Tuning a nanobody against a DUF402 domain-containing protein

A glutamate just past the end of a strand stood out at this site on the DUF402 domain-containing protein from the Terrabacteria group, because both CDR2 and CDR3 of the starting nanobody reached it. Every structure and binding effect described here was computed, not measured.

Target sequence: MTVVKLAPGGAEVTRYPGVVVEAGAPAPWLAVEARWVNRLVELDGLRFETGDTLHEFFSPHDWFNAFAVFSPDGRLRGWYANVTHPATLDQATDPPTLYWHDLFLDVVALPGGALTVRDEDELAEANLAATDLTLHARIVATCDEILRRVSVRAFPFNHATQ

Starting nanobody: QVQLQESGGGLVMTGGSLRLSCAVSGRTISLFNMAWFRQAPGKEREFVSGMGRSGGISYSADSVKDRFTISRDKTKNTVYLQMNSLKPEDTAVYYCAAIEPGKSYEITSSGSYAYWGQGTQVTVSS

Backbone model:
Amino acid sequence: MTVVKLAPGGAEVTRYPGVVVEAGAPAPWLAVEARWVNRLVELDGLRFETGDTLHEFFSPHDWFNAFAVFSPDGRLRGWYANVTHPATLDQATDPPTLYWHDLFLDVVALPGGALTVRDEDELAEANLAATDLTLHARIVATCDEILRRVSVRAFPFNHATQ
Amino acid sequence: QVQLQESGGGLVMTGGSLRLSCAVSGRTISLFNMAWFRQAPGKEREFVSGMGRSGGISYSADSVKDRFTISRDKTKNTVYLQMNSLKPEDTAVYYCAAIEPGKSYEITSSGSYAYWGQGTQVTVSS
């Protein structure tokens, strides 16, 4: 499977290979395993290191995704969740292509309990509160829903290991 | 300008209940991610409970999550902290705080909060 990230304006940001896996995802959620092959990146205490495994959870209905980051020895480093349009799947390509369209806000959740909301300034600068109030309200409410799911360990944030 | 004013603190027996209020003036509370922090003597200010600006979703520190509930009333522009099953270790000054809209933040970090009340004392006796 090919996974494609789209920027809020719709432009392609990156694409990468992934493998559909069993990770306890209830229908219609899809779990995709990807490998971090780039240099070390750290985002608000969440490290992505070369050789890390990501379990990426996508929904065709919910307005977010969630990425569990595992060290090569299988320890959970934390979660990176994105507010998005619902994921779309194009099965006409070979391999099939999964698209996710980013909508500014991201959440970093660390195993120690730290929760960080990122990119509020980018959302504010997009001026959606004045130009598309329905979309703005969706983004804000979805970010809060991600935080709630983390705090009570609801799916997908109850995915511990495997 | 935005001002936060806590009230409802006091002396209460172990196992008792108390409700704190935070009246917000100057701007509507629906613009803010809001939280309660507390500070015991000789300790750093610590996160207690928070509420996202959408209004339906709350988060609490593990030490209080089964006992404390944050809520709000938009008509009164007020945030509340309902504290049940109080323990002596809950003794602290309790602060209401708000995040400036459009700022990225860590929920549990006091440094993420731009607006603070004066605090209200809660004392839990044996």

With each chain numbered sequentially, that glutamate was E120. The nanobody's R53 formed a salt bridge with it, while S54, I57 and Y59, also in CDR2, met the target helix around D144. In CDR3, Y105 and I107 paired backbone to backbone with the target strand at V117 and L115. Each round was compared with the parent, the best design up to that point.

Round 1. Swapping S to R at position 54 and G to R at position 102 was predicted to impair binding. In the parent, S54 had hydrogen-bonded to target D144, and G102 to the backbone of target D121. The variant could not be placed reliably. Crowding by a long arginine was plausible, but neither swap could be blamed alone.

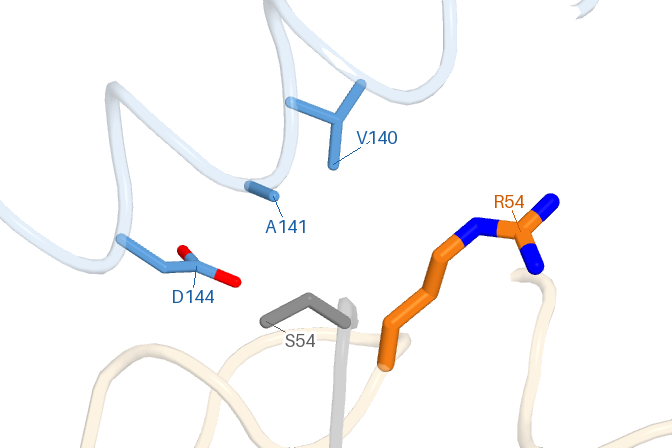
S to R at position 54, overlaid on the parent's pose, with the old side chain gray, the new one orange and target V140, A141 and D144 blue. Only one of the repeated predictions is pictured each time, with dashes for its possible hydrogen bonds; only those that persist from model to model count as bonds in the text.

Round 2. With Y to F at position 105, the design ranked about the same, and the parent stayed. Phenylalanine kept the backbone bond to target V117 and lay against V117 and E120, suggesting that the hydroxyl added little in this parent.

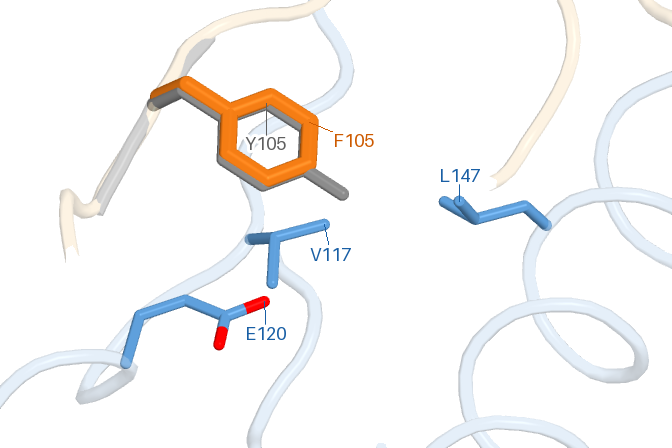
Y to F at position 105, with target V117, E120 and L147.

Round 3. K to G at position 103 ranked far better and was carried forward. Lysine had only grazed target E120, whereas glycine bonded backbone to backbone with D119 and E120, probably because its flexibility let the loop settle closer. Nanobody G102 lost its bond to target D121, but D62 gained a salt bridge to target R153, and P101 and T108 came to rest on target E120 and L115, respectively.

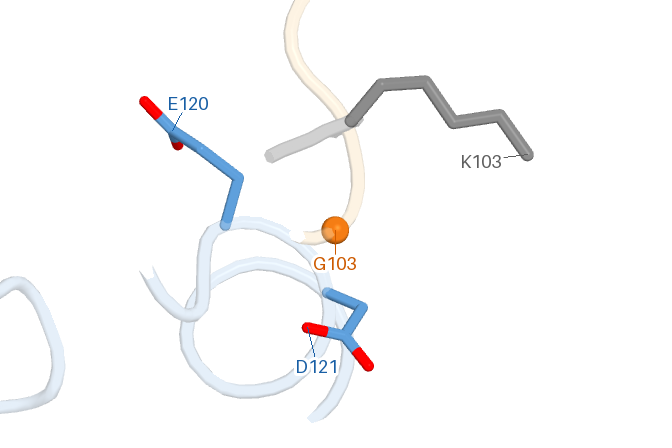
K to G at position 103, with target E120 and D121.

Round 4. After R to K at position 53, the modelled interaction got much weaker. Lysine kept the salt bridge to target E120 and added a backbone hydrogen bond to D144, but left V140. CDR3 traded the packing of P101 and T108 for other contacts. Charge alone appeared insufficient, and arginine's broad, flat tip may have fitted better.

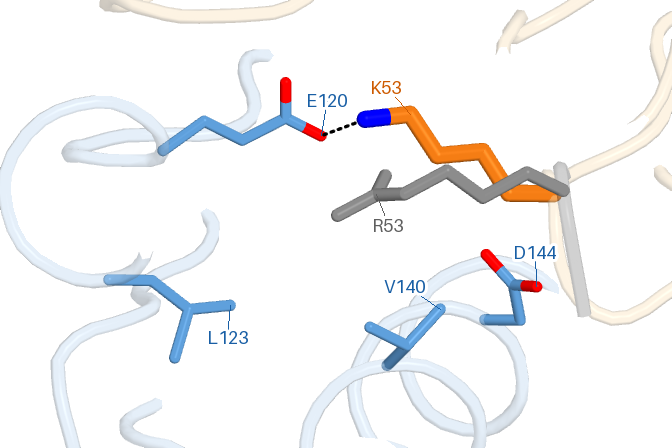
R to K at position 53, with target E120, L123, V140 and D144.

Round 5. The predicted effect of P to R at position 101 was strongly negative. Proline had leaned on target E120, and no dependable pose emerged with arginine. The ring's hold on the loop may have mattered more than a complementary charge.

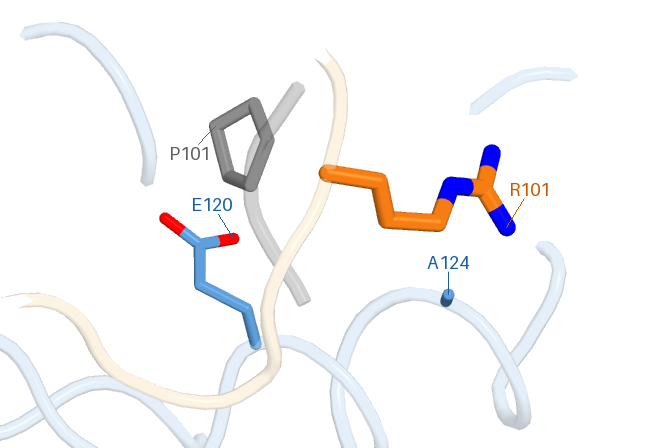
P to R at position 101, overlaid on the parent's pose, with target E120 and A124.

Round 6. T to M at position 108 was expected to give a much weaker binder. Threonine had touched target L115 and hydrogen-bonded to its backbone. Methionine, longer and lacking a hydroxyl, found no lasting contact, and the bridge from nanobody D62 to target R153 also disappeared.

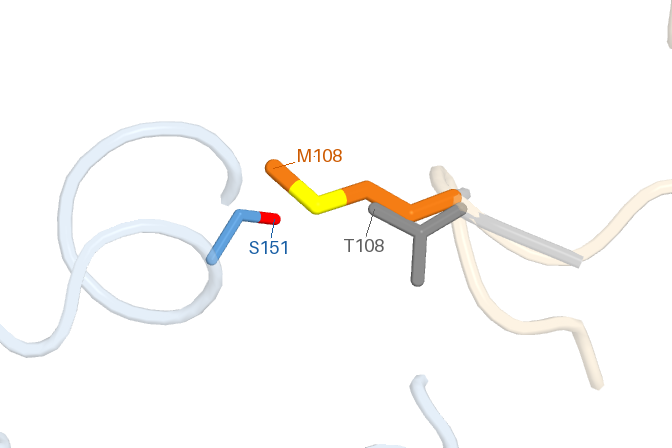
T to M at position 108, with the parent overlaid on the variant's pose, near target S151.

Round 7. G to S at position 102 was predicted to improve binding and joined the parent. Glycine had brushed target E120 and D121, serine brushed only E120, and nanobody T108 lost its packing against target L115. These contacts did not explain the gain.

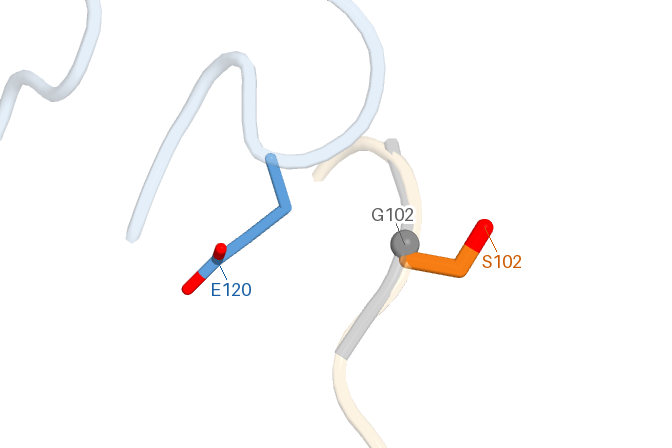
G to S at position 102, with target E120.

Round 8. Combining G to Y at position 103 with I to Y at position 107 ranked far worse. G103 had bonded to the target backbone, and I107 had nestled against target L115 and L147. The variant had no trustworthy pose, and either ring might have been too bulky.

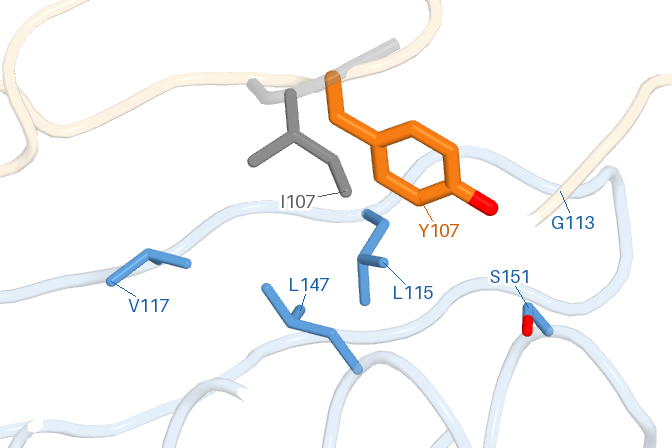
I to Y at position 107, with target L115, V117 and L147.

Round 9. With E to T at position 106 and I to V at position 107, the modelled interaction got stronger, and both were kept. Where glutamate had rested on target A114, threonine hydrogen-bonded to T116. Valine preserved isoleucine's contacts. Nanobody S104 gained bonds to target D44 and the V117 backbone, and T108 to the target's L115 backbone. Threonine and valine both suit strands, which may have helped the pairing, though their contributions could not be separated.

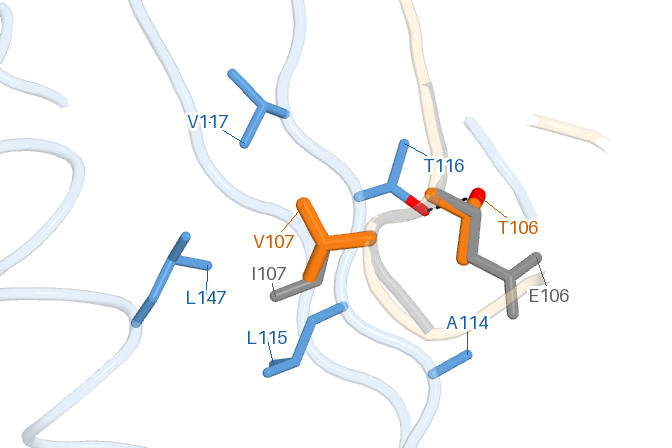
E to T at position 106 and I to V at position 107, with target A114, L115, T116, V117 and L147.

Round 10. R to K at position 53 plus S to I at position 104 had a large negative predicted effect and left no reliable pose. Isoleucine lacked the hydroxyl that had linked serine to target D44 and V117. However, the lysine swap had already ranked far worse alone, so isoleucine's share was unclear.

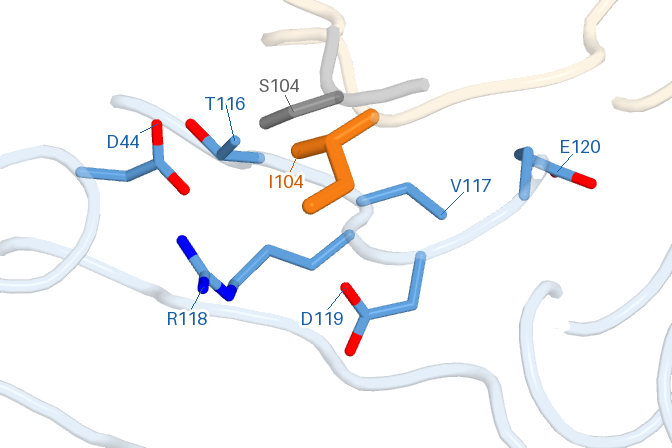
S to I at position 104, overlaid on the parent's pose, with target D44 and T116 through E120.

Round 11. Y to T at position 59 was predicted to impair binding severely. Tyrosine had lain against target L147, while threonine touched S151 instead. Nanobody S54, Y105 and T108 also lost contacts, suggesting that the ring helped seat both loops.

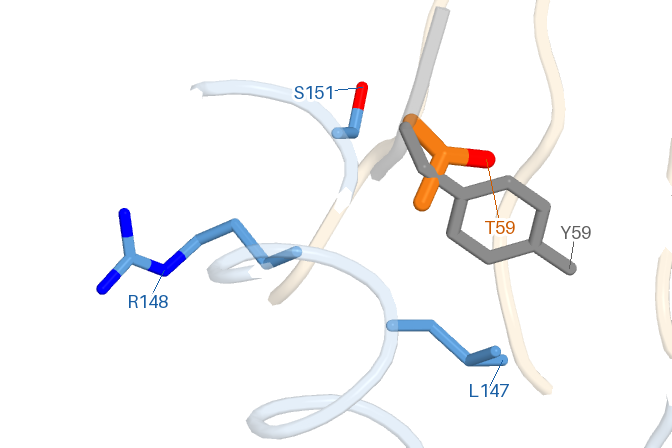
Y to T at position 59, with target L147, R148 and S151.

Round 12. T to L at position 106 ranked worse. Leucine replaced the hydrogen bond to target T116 with packing against A114 and L115, and nanobody S104 and Y105 lost hydrogen bonds too. Added nonpolar contact apparently did not repay the loss of this polar network.

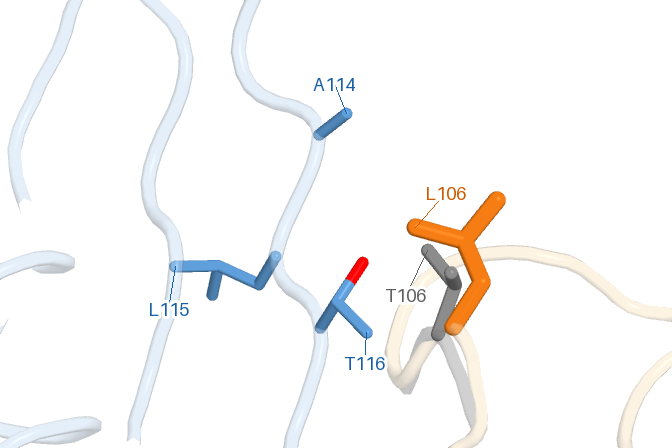
T to L at position 106, with target A114, L115 and T116.

Round 13. The design carrying T to Y at position 108 was expected to be a weaker binder. Tyrosine pressed against target G113 and L115 but gave up the bond to the L115 backbone, and nanobody Y105 lost its bond to target E120. As with methionine, a larger side chain seemed a poor substitute for a hydroxyl held near the main chain.

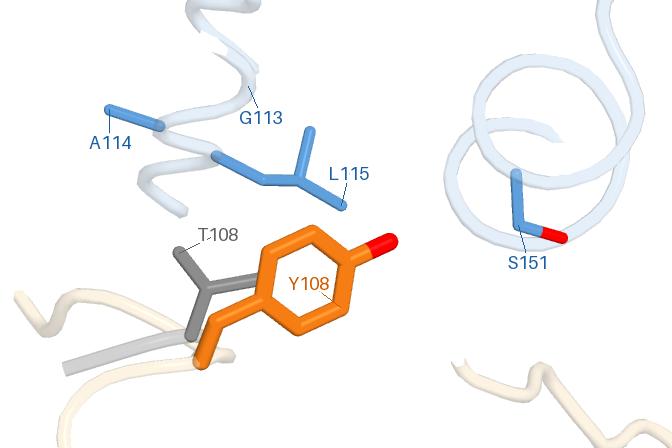
T to Y at position 108, with target G113, A114, L115 and S151.

Round 14. R to K at position 53 together with Y to S at position 105 made the modelled interaction far weaker. This time lysine retained its contacts with both target E120 and V140. Serine kept the backbone bond to target V117 but lost the ring's packing and the E120 hydrogen bond. That loss plausibly contributed, although the lysine swap clouded the comparison.

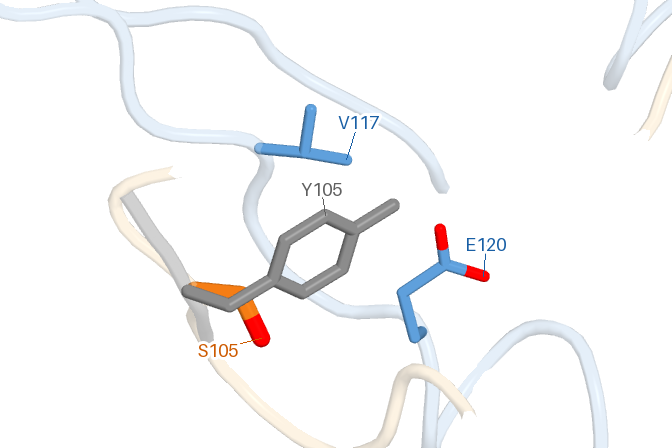
Y to S at position 105, with target V117 and E120.

Round 15. For V to W at position 107, the predicted effect was sharply negative. Tryptophan still touched target L147 and bonded to the L115 backbone, but no longer packed against L115. Nanobody Y59 shifted off target L147, and S104 lost its hydrogen bonds, so the large ring probably displaced its neighbours.

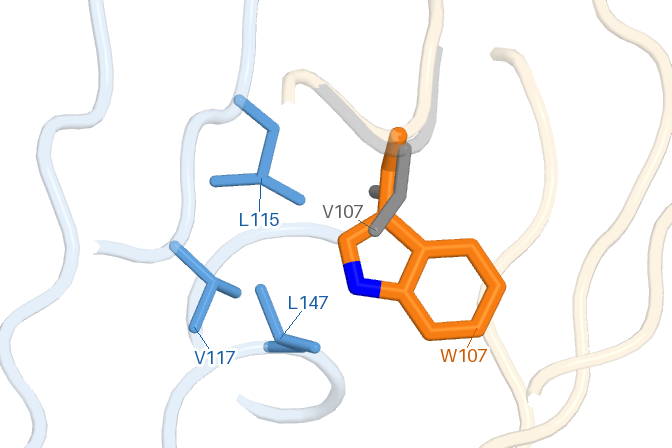
V to W at position 107, with target L115, V117 and L147.

Round 16. Y to D at position 59 ranked far worse. Aspartate left target L147 for L115 and S151, hydrogen-bonding to the latter, while nanobody I57 lost its packing along the target helix. Like threonine, this small polar residue seemed unable to replace a ring against leucine.

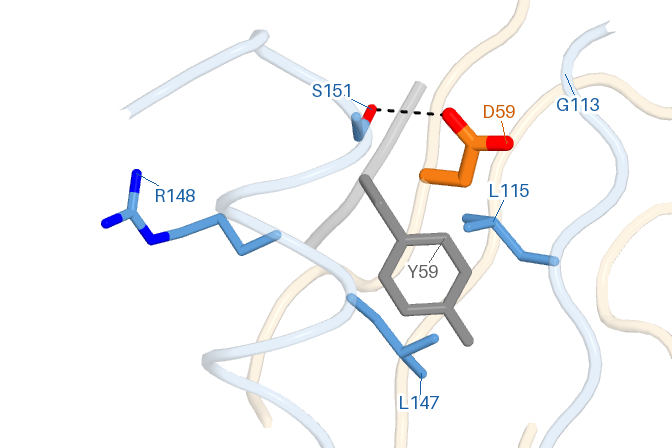
Y to D at position 59, with target L115, L147, R148 and S151.

The best design came from round 9 and ranked far better than the start, with a confidently predicted interface. It carried G to S at position 102, K to G at position 103, E to T at position 106 and I to V at position 107.

Final nanobody: QVQLQESGGGLVMTGGSLRLSCAVSGRTISLFNMAWFRQAPGKEREFVSGMGRSGGISYSADSVKDRFTISRDKTKNTVYLQMNSLKPEDTAVYYCAAIEPSGSYTVTSSGSYAYWGQGTQVTVSS

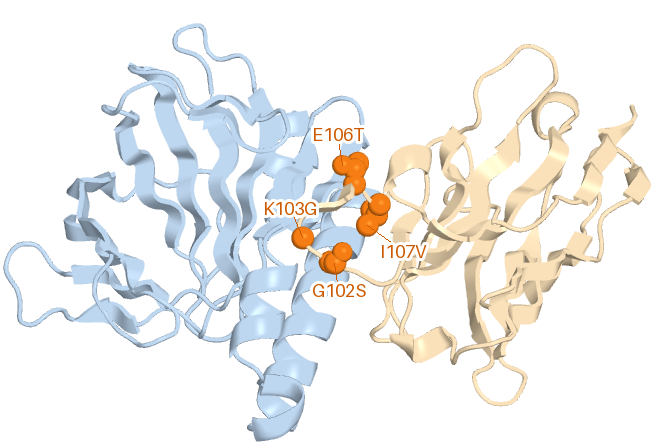
The final complex, with the target pale blue, the nanobody pale orange and the swapped side chains as orange spheres.

Against this target, the predictions favored a CDR3 that followed the target backbone from L115 to E120. In the nanobody, that meant proline at 101, flexible glycine at 103, small hydroxyl-bearing residues at 104, 106 and 108, an aromatic ring at 105, and a compact branched side chain at 107 facing target L115 and L147. In CDR2, they favored arginine at 53 for target E120 and tyrosine at 59 for target L147, with S54 and I57 lying along the helix. They disfavored lysine at 53, small polar residues at 59, and bulky replacements at 101 or 106 through 108, even when these brought new contacts.